User: What is the target, and where does the binder sit?

Target sequence: MDIQAIQQIIFYVRGQRVILDFHLAELYEVETKILKQAVRRNIERFPDDFMFELTKDEINSLIHNIRSQSVIFNWPSITYTPFAFTEQGVAMLSSVLRSERAIKVNI

Starting nanobody sequence: QVQLVESGGGVVQTGDSLMLSCTVSGHTERYNLTGWFRQTPRKQREFVAAISRTGGITIYGNSVKGRFTVSRDNAKNMVYLRMNSLKPEDTAVYFCAVGDVGGLFNPDPNAYGYWGQGTQVTVSS

The two are predicted to dock like this:
Amino acid sequence: MDIQAIQQIIFYVRGQRVILDFHLAELYEVETKILKQAVRRNIERFPDDFMFELTKDEINSLIHNIRSQSVIFNWPSITYTPFAFTEQGVAMLSSVLRSERAIKVNI
Amino acid sequence: QVQLVESGGGVVQTGDSLMLSCTVSGHTERYNLTGWFRQTPRKQREFVAAISRTGGITIYGNSVKGRFTVSRDNAKNMVYLRMNSLKPEDTAVYFCAVGDVGGLFNPDPNAYGYWGQGTQVTVSS
Repeated sequence: MDIQAIQQIIFYVRGQRVILDFHLAELYEVETKILKQAVRRNIERFPDDFMFELTKDEINSLIHNIRSQSVIFNWPSITYTPFAFTEQGVAMLSSVLRSERAIKVNI
Repeated sequence: QVQLVESGGGVVQTGDSLMLSCTVSGHTERYNLTGWFRQTPRKQREFVAAISRTGGITIYGNSVKGRFTVSRDNAKNMVYLRMNSLKPEDTAVYFCAVGDVGGLFNPDPNAYGYWGQGTQVTVSS
């Protein structure tokens, strides 16, 4: 396993490996807004060790650490604070998005 | 049922380029990633690269970053691995596989669900 390959979209925040909502939205082929709304509708399934919202300080620290390593990273131009998902949170998100899509198709 | 078929392997010289292809067919809607792995006879399968279904996210193993490029053409159901500046150490059987988003946290072969048969790449010194 190549740890550097993982780090291309995985960050460490609060001592946990996380993927951010905009990358997950791309992977699931949904708009980030739709992904976040699905999480909010099912918030009871996302305890703090599954998903948490980044603070502005955490966002600034991530951007600073990327730039200090002389790596150009295209942080999306967004005005919201991202949701961060741990591995358990991603597993739950997959389940939530799958069941909401199944309900929509049946209508 | 997902079927994957690799092609494009062969024998090349050090410094050459080669492009591998993976035809991906069947019920792929559960899988968000297509990955490339490689294996030599005495080592475990090594992660090489992965691409999201849309092509918007690409990930590379450290040993191939800067030399290899993964891409896809969804109209043809094809995923490609362009290998530049090949070295004898790149000699291996190359496999494509599909996996879900969980495979990003663990680019372990066990996180991928369906595999192709593999195609041999041999790089002569």

Model: The target is a bacterial protein containing a KilA-N DNA-binding domain. Its site combines hydrophobic residues, including Ile9, Ile19, Leu27, Tyr28 and Val90, with the charged Arg17, Glu26, Glu29, Glu87 and Arg98. Numbering runs sequentially along each chain, without an antibody scheme. All structures and binding outcomes here are computed, with no measurements behind them.

User: What does G102L do in the nanobody's CDR3?

Model: Predicted binding is stronger. Gly102 has no lasting contact, whereas leucine rests against the target's Val90 and Ala91, probably burying more nonpolar surface. This becomes the best design so far, the base for further substitutions.

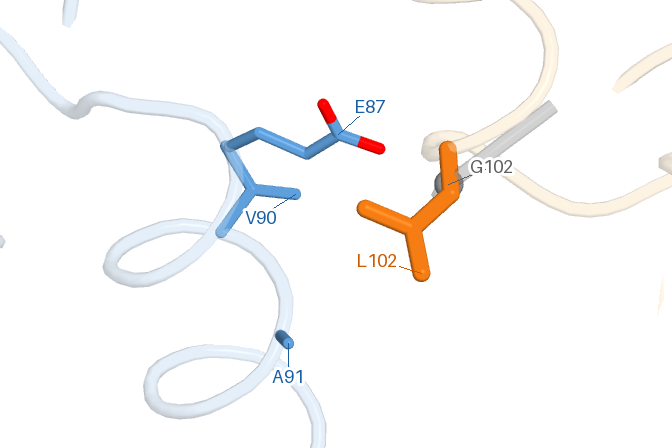
G102L beside Glu87, Val90 and Ala91, with the old side chain gray, the new one orange and target residues blue. Each close-up shows one of several predicted models, with close polar atoms joined by dashes; the description keeps to bonds found in a majority of the models.

User: What about L104N, in the same loop?

Model: It is predicted to diminish binding sharply and is dropped. Leu104 lies against the target's Ile19 and Leu27, while asparagine only grazes Ile9, Ile10 and Leu27. A polar amide seems a poor match for this greasy patch.

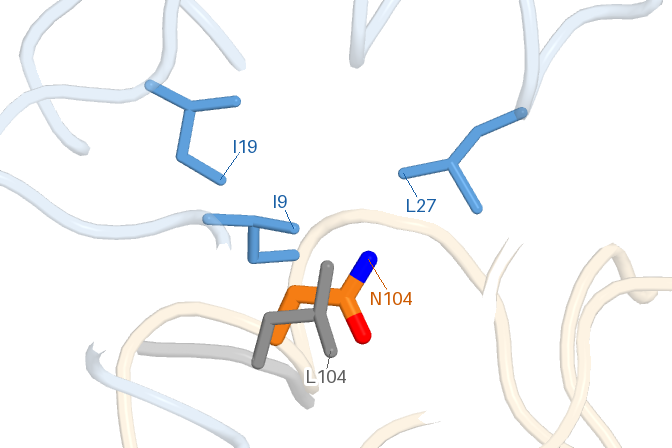
L104N with the target's Ile9, Ile19 and Leu27.

User: And L104N/F105I?

Model: Predicted binding is much weaker, so the pair is discarded. The original Phe105 nestles among the target's Ile10, Arg17, Val18, Ile19, Thr86, Glu87 and Val90. The variant cannot be placed reliably, and since L104N is already damaging alone, the isoleucine's effect is unknown.

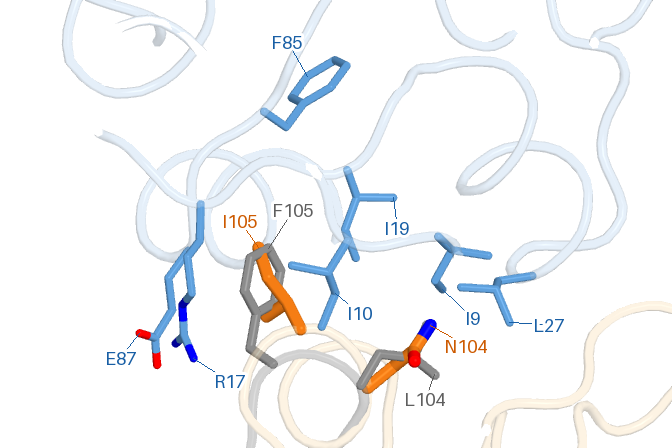
L104N/F105I with target residues including Ile10, Arg17, Ile19 and Leu27.

User: How does T34Y/G56R fare?

Model: Predicted binding is about the same, and neither substitution is kept. Position 34 in CDR1 stays unengaged. In CDR2, Arg56 forms a salt bridge with the target's Glu26, which glycine only brushes. Exposed charge pairs often add little because water competes for them, which may apply here.

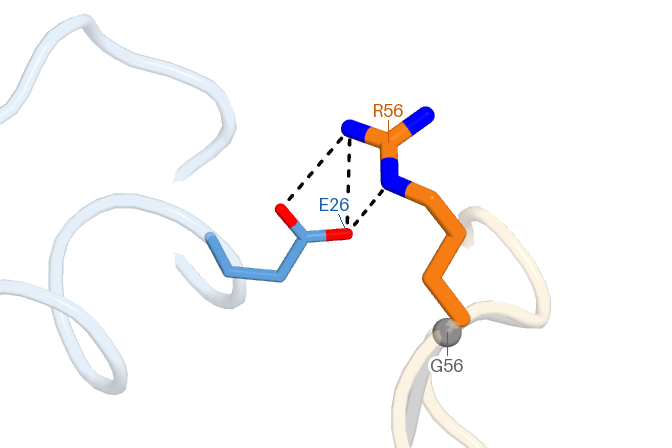
G56R with the target's Glu26.

User: What happens with N32Q/D108G?

Model: The pair is predicted to boost binding and joins G102L in the best design so far. In CDR1, Asn32 hydrogen-bonds to the backbone of the target's Leu27; the longer glutamine leans on Tyr28 instead. The binder's Gly56 also gains a backbone hydrogen bond to Gln7. Position 108 in CDR3 stays off the target, but either substitution could be responsible.

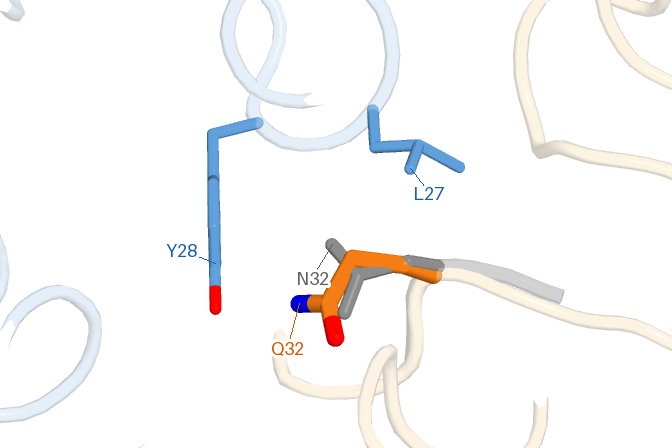
N32Q with the target's Leu27 and Tyr28.

User: What does D100T do in CDR3?

Model: It leaves predicted binding essentially unchanged and is not adopted. Neither aspartate nor threonine holds a contact there, so the charge appears dispensable.

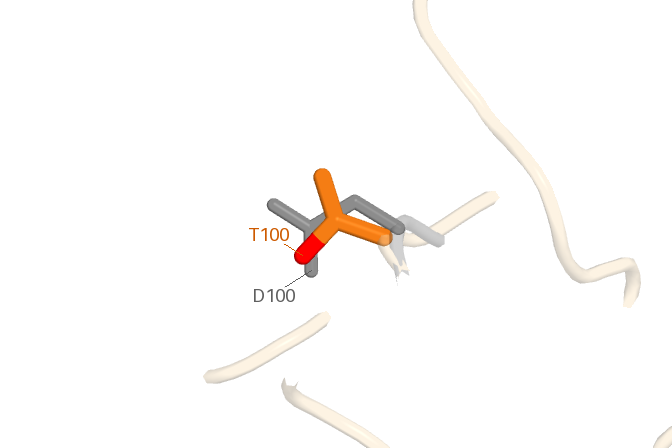
D100T, with no target residue near enough to draw.

User: What about F105W/N106K?

Model: Predicted binding is weaker, so both are set aside. Tryptophan keeps the neighbors of Phe105 but loses its backbone hydrogen bond to the target's Arg17. Lys106 gives up the hydrogen bond from Asn106 to Glu87 and forms no salt bridge despite its charge. Either loss could matter.

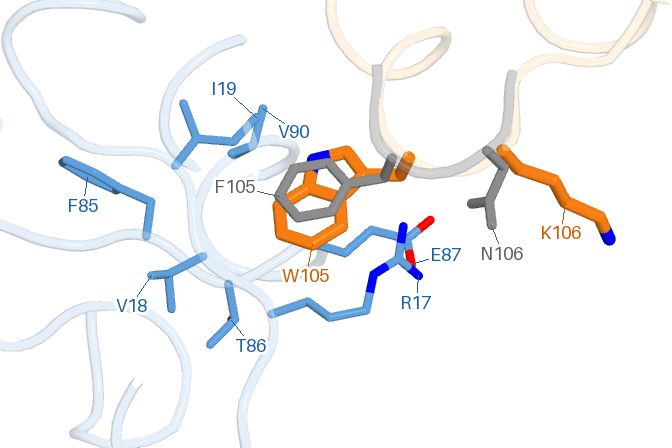
F105W/N106K with target residues including Arg17, Ile19, Glu87 and Val90.

User: And G56L/L102Y?

Model: This variant is predicted to diminish binding greatly and goes no further. Leu56 touches the target's Glu26 but lacks glycine's backbone bond to Gln7. Tyr102 leaves Val90 and Ala91 to hydrogen-bond with Glu87, and the binder's framework loses its hold on Gln4. Abandoning the nonpolar patch is a plausible cost, though the substitutions are not separated.

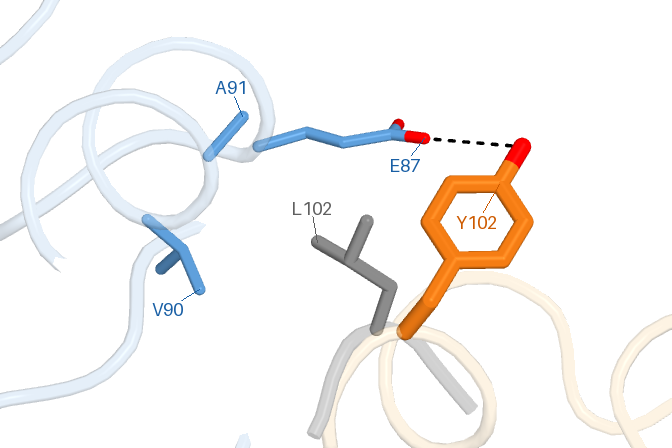
L102Y with the target's Glu87, Val90 and Ala91.

User: How does CDR3 respond to V101Y/L104F?

Model: Predicted binding is far weaker, and the pair is rejected. Val101 fits against the target's Leu27, Tyr28 and Val90, whereas tyrosine shifts to Val90 and Ala91, and the binder's Leu102 loses Val90. Phe104 keeps Leu27 but trades Ile19 for Ile9. Together, the rings may be too bulky for this surface.

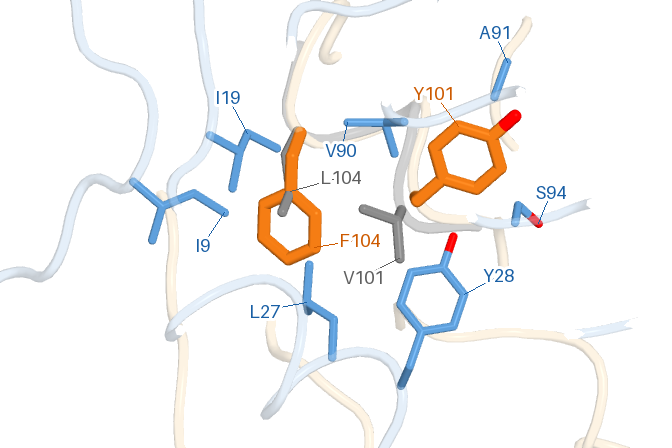
V101Y/L104F with target residues including Ile19, Leu27, Tyr28 and Val90.

User: What is the result of S52V/F105Y?

Model: It is predicted to diminish binding, so it is not retained. Val52 in CDR2 presses on the target's Leu27, which serine only skims, while the binder's Ile57 loses that contact. Tyr105 adds hydrogen bonds to the backbones of Ile19, Phe85 and Thr86 but loses Val18. Those bonds may not repay burying a hydroxyl, or valine may crowd Ile57.

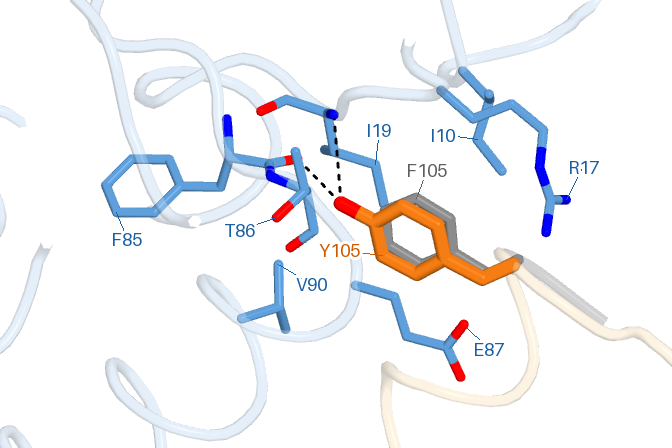
F105Y with target residues including Ile19, Phe85 and Thr86.

User: What about S52R/T58N, both in CDR2?

Model: Weaker binding is predicted, and neither is carried forward. Arg52 reaches the target's Leu27 and hydrogen-bonds to the backbone of Glu26, but Asn58 loses threonine's backbone bond to Gln7. The binder shifts, taking its Ile57 off Ile9 and its Thr54 off Glu29. That rearrangement may outweigh the new contacts.

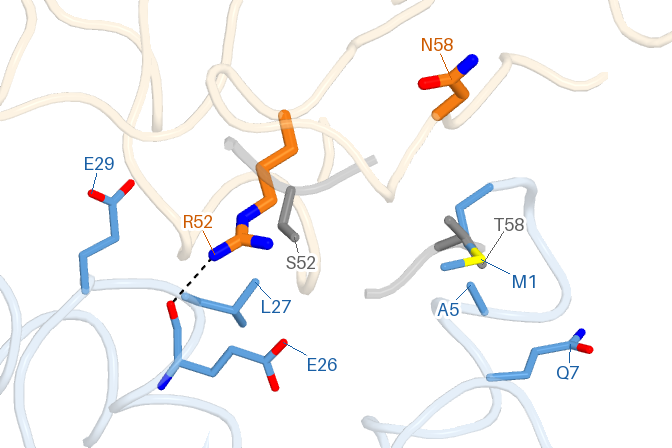
S52R/T58N with target residues including Gln7, Glu26, Leu27 and Glu29.

User: And R30G/D100T?

Model: Predicted binding hardly moves, so the best design so far stands. Glycine removes the positive charge of CDR1's Arg30 from beside the target's Arg98, and position 100 again makes no contact. Any repulsion between the arginines seems minor.

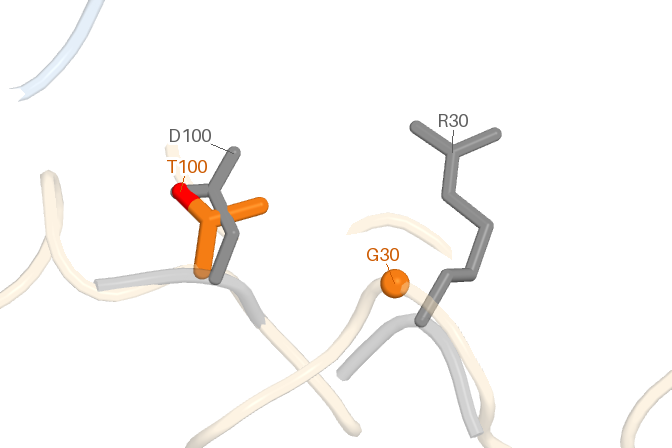
R30G/D100T, with no target residue close enough to show.

User: What does I59V/F105D do?

Model: It is predicted to diminish binding severely and is discarded. Val59 in CDR2 sits more firmly against the target's Ile9 than isoleucine does. Asp105 gains a salt bridge with Arg17 but keeps only Ile10 of the ring's packing and puts negative charge near Glu87. Emptying that pocket is the likelier cause, though it is not isolated.

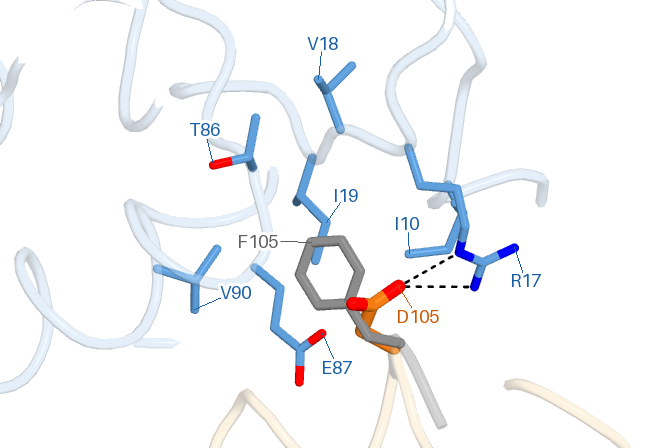
F105D with target residues including Ile10, Arg17, Ile19 and Glu87.

User: How about G103V/A111N in CDR3?

Model: Predicted binding is stronger, and both enter the best design so far. Neither position engages the target before or after, so direct contacts do not explain the gain. Elsewhere, the binder's Gln32 and Leu33 settle against Leu27 as Leu104 leaves it, hinting at a change in loop shape.

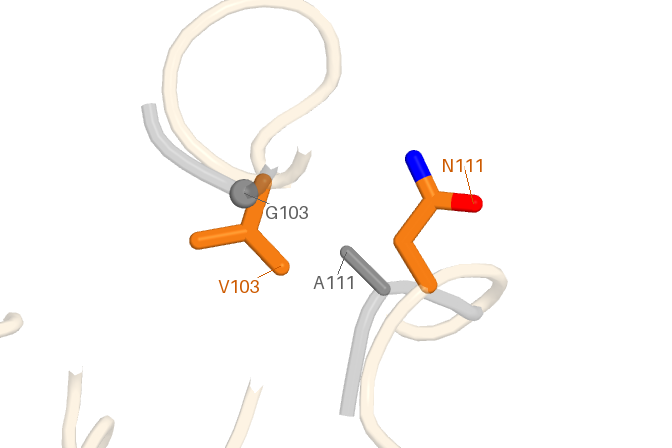
G103V/A111N, with no target residue within drawing range.

User: What happens with Q32G?

Model: This substitution is predicted to diminish binding, so glutamine stays. Glycine cannot reach the target's Leu27 and Tyr28, and the binder's Val101 also loses Val90. Gln32 thus appears to supply packing and help seat CDR3.

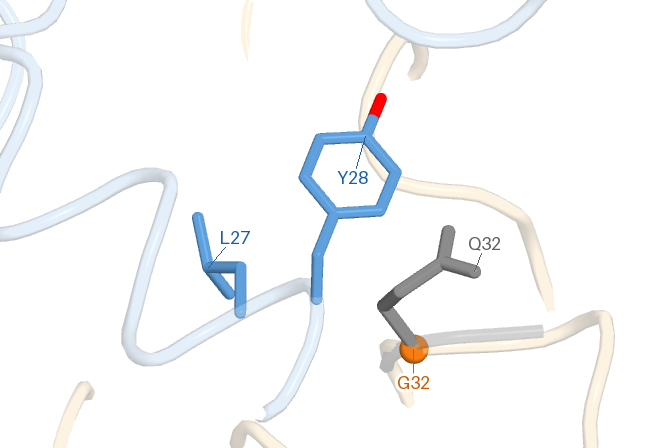
Q32G with the target's Leu27 and Tyr28.

User: And T54N in CDR2?

Model: Predicted binding is comparable, and threonine remains. Thr54 hydrogen-bonds to the target's Glu26 and touches Glu29, while asparagine only brushes them. These polar contacts apparently contribute little.

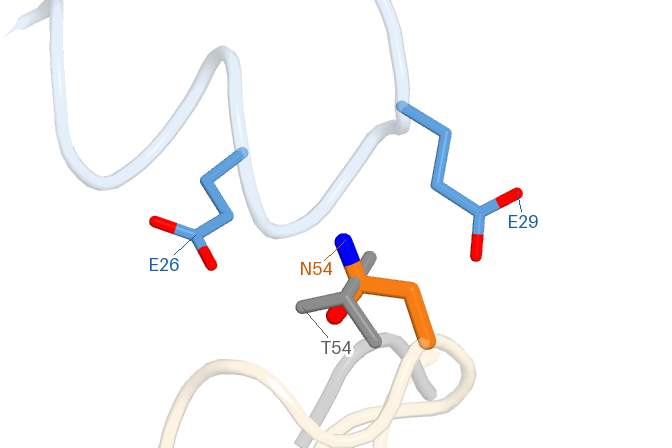
T54N with the target's Glu26 and Glu29.

User: What about R30N?

Model: It makes no appreciable difference to predicted binding and is not kept. Asparagine removes the like charge near the target's Arg98 and makes only glancing contact. As with glycine, relieving that repulsion brings no evident benefit.

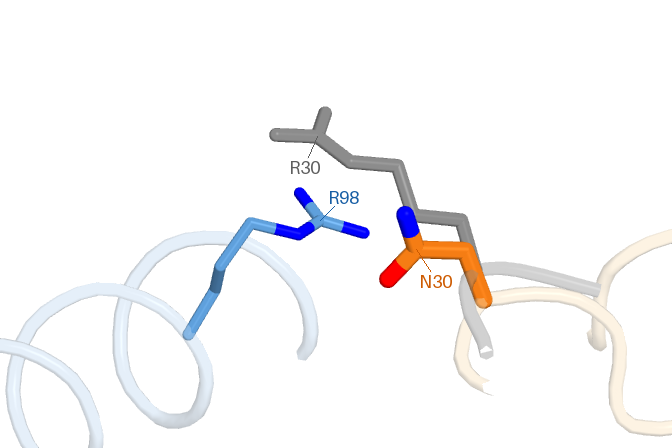
R30N with the target's Arg98.

User: Which design is best overall?

Model: The one carrying N32Q/G102L/G103V/D108G/A111N. Its predicted binding is much stronger than the starting nanobody's, and its interface is modelled with confidence.

Final sequence: QVQLVESGGGVVQTGDSLMLSCTVSGHTERYQLTGWFRQTPRKQREFVAAISRTGGITIYGNSVKGRFTVSRDNAKNMVYLRMNSLKPEDTAVYFCAVGDVLVLFNPGPNNYGYWGQGTQVTVSS

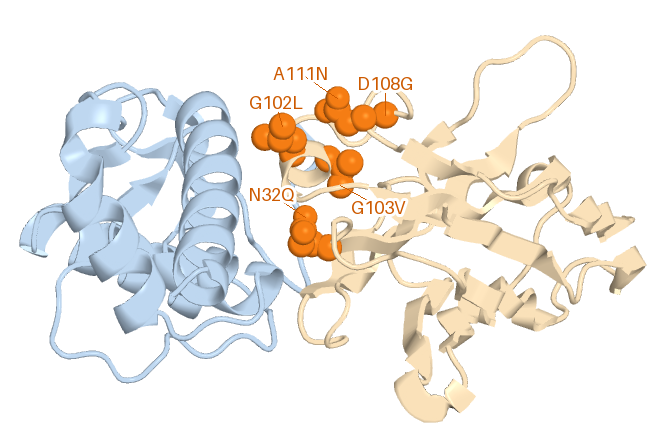
The final complex, with the target pale blue, the binder pale orange and side chains that differ from the start as orange spheres.

User: What does this target want from a binder?

Model: The predictions favor close-fitting nonpolar side chains in CDR3: Val101 against the target's Leu27, Tyr28 and Val90, Leu102 on Val90 and Ala91, Leu104 on Ile19, and Phe105 in the pocket around Ile19 and Val90, with its backbone bonded to Arg17. The evidence is cleanest for the leucines, since positions 101 and 105 change only in paired substitutions.

In CDR1, they favor Gln32 reaching Leu27 and Tyr28. The best design also keeps Ile57 against Ile9 and Leu27, Arg53 paired with Glu29, and Asn106 bonded to Glu87, though none is varied alone. Binder positions 30, 54 and 100 tolerate the replacements tried.

The predictions disfavor a polar amide at 104 and glycine at 32. Less certainly, they argue against larger rings in this CDR3 core, a charge at 105 and extra bulk at 52. New hydrogen bonds or salt bridges do not appear to compensate for lost hydrophobic fit.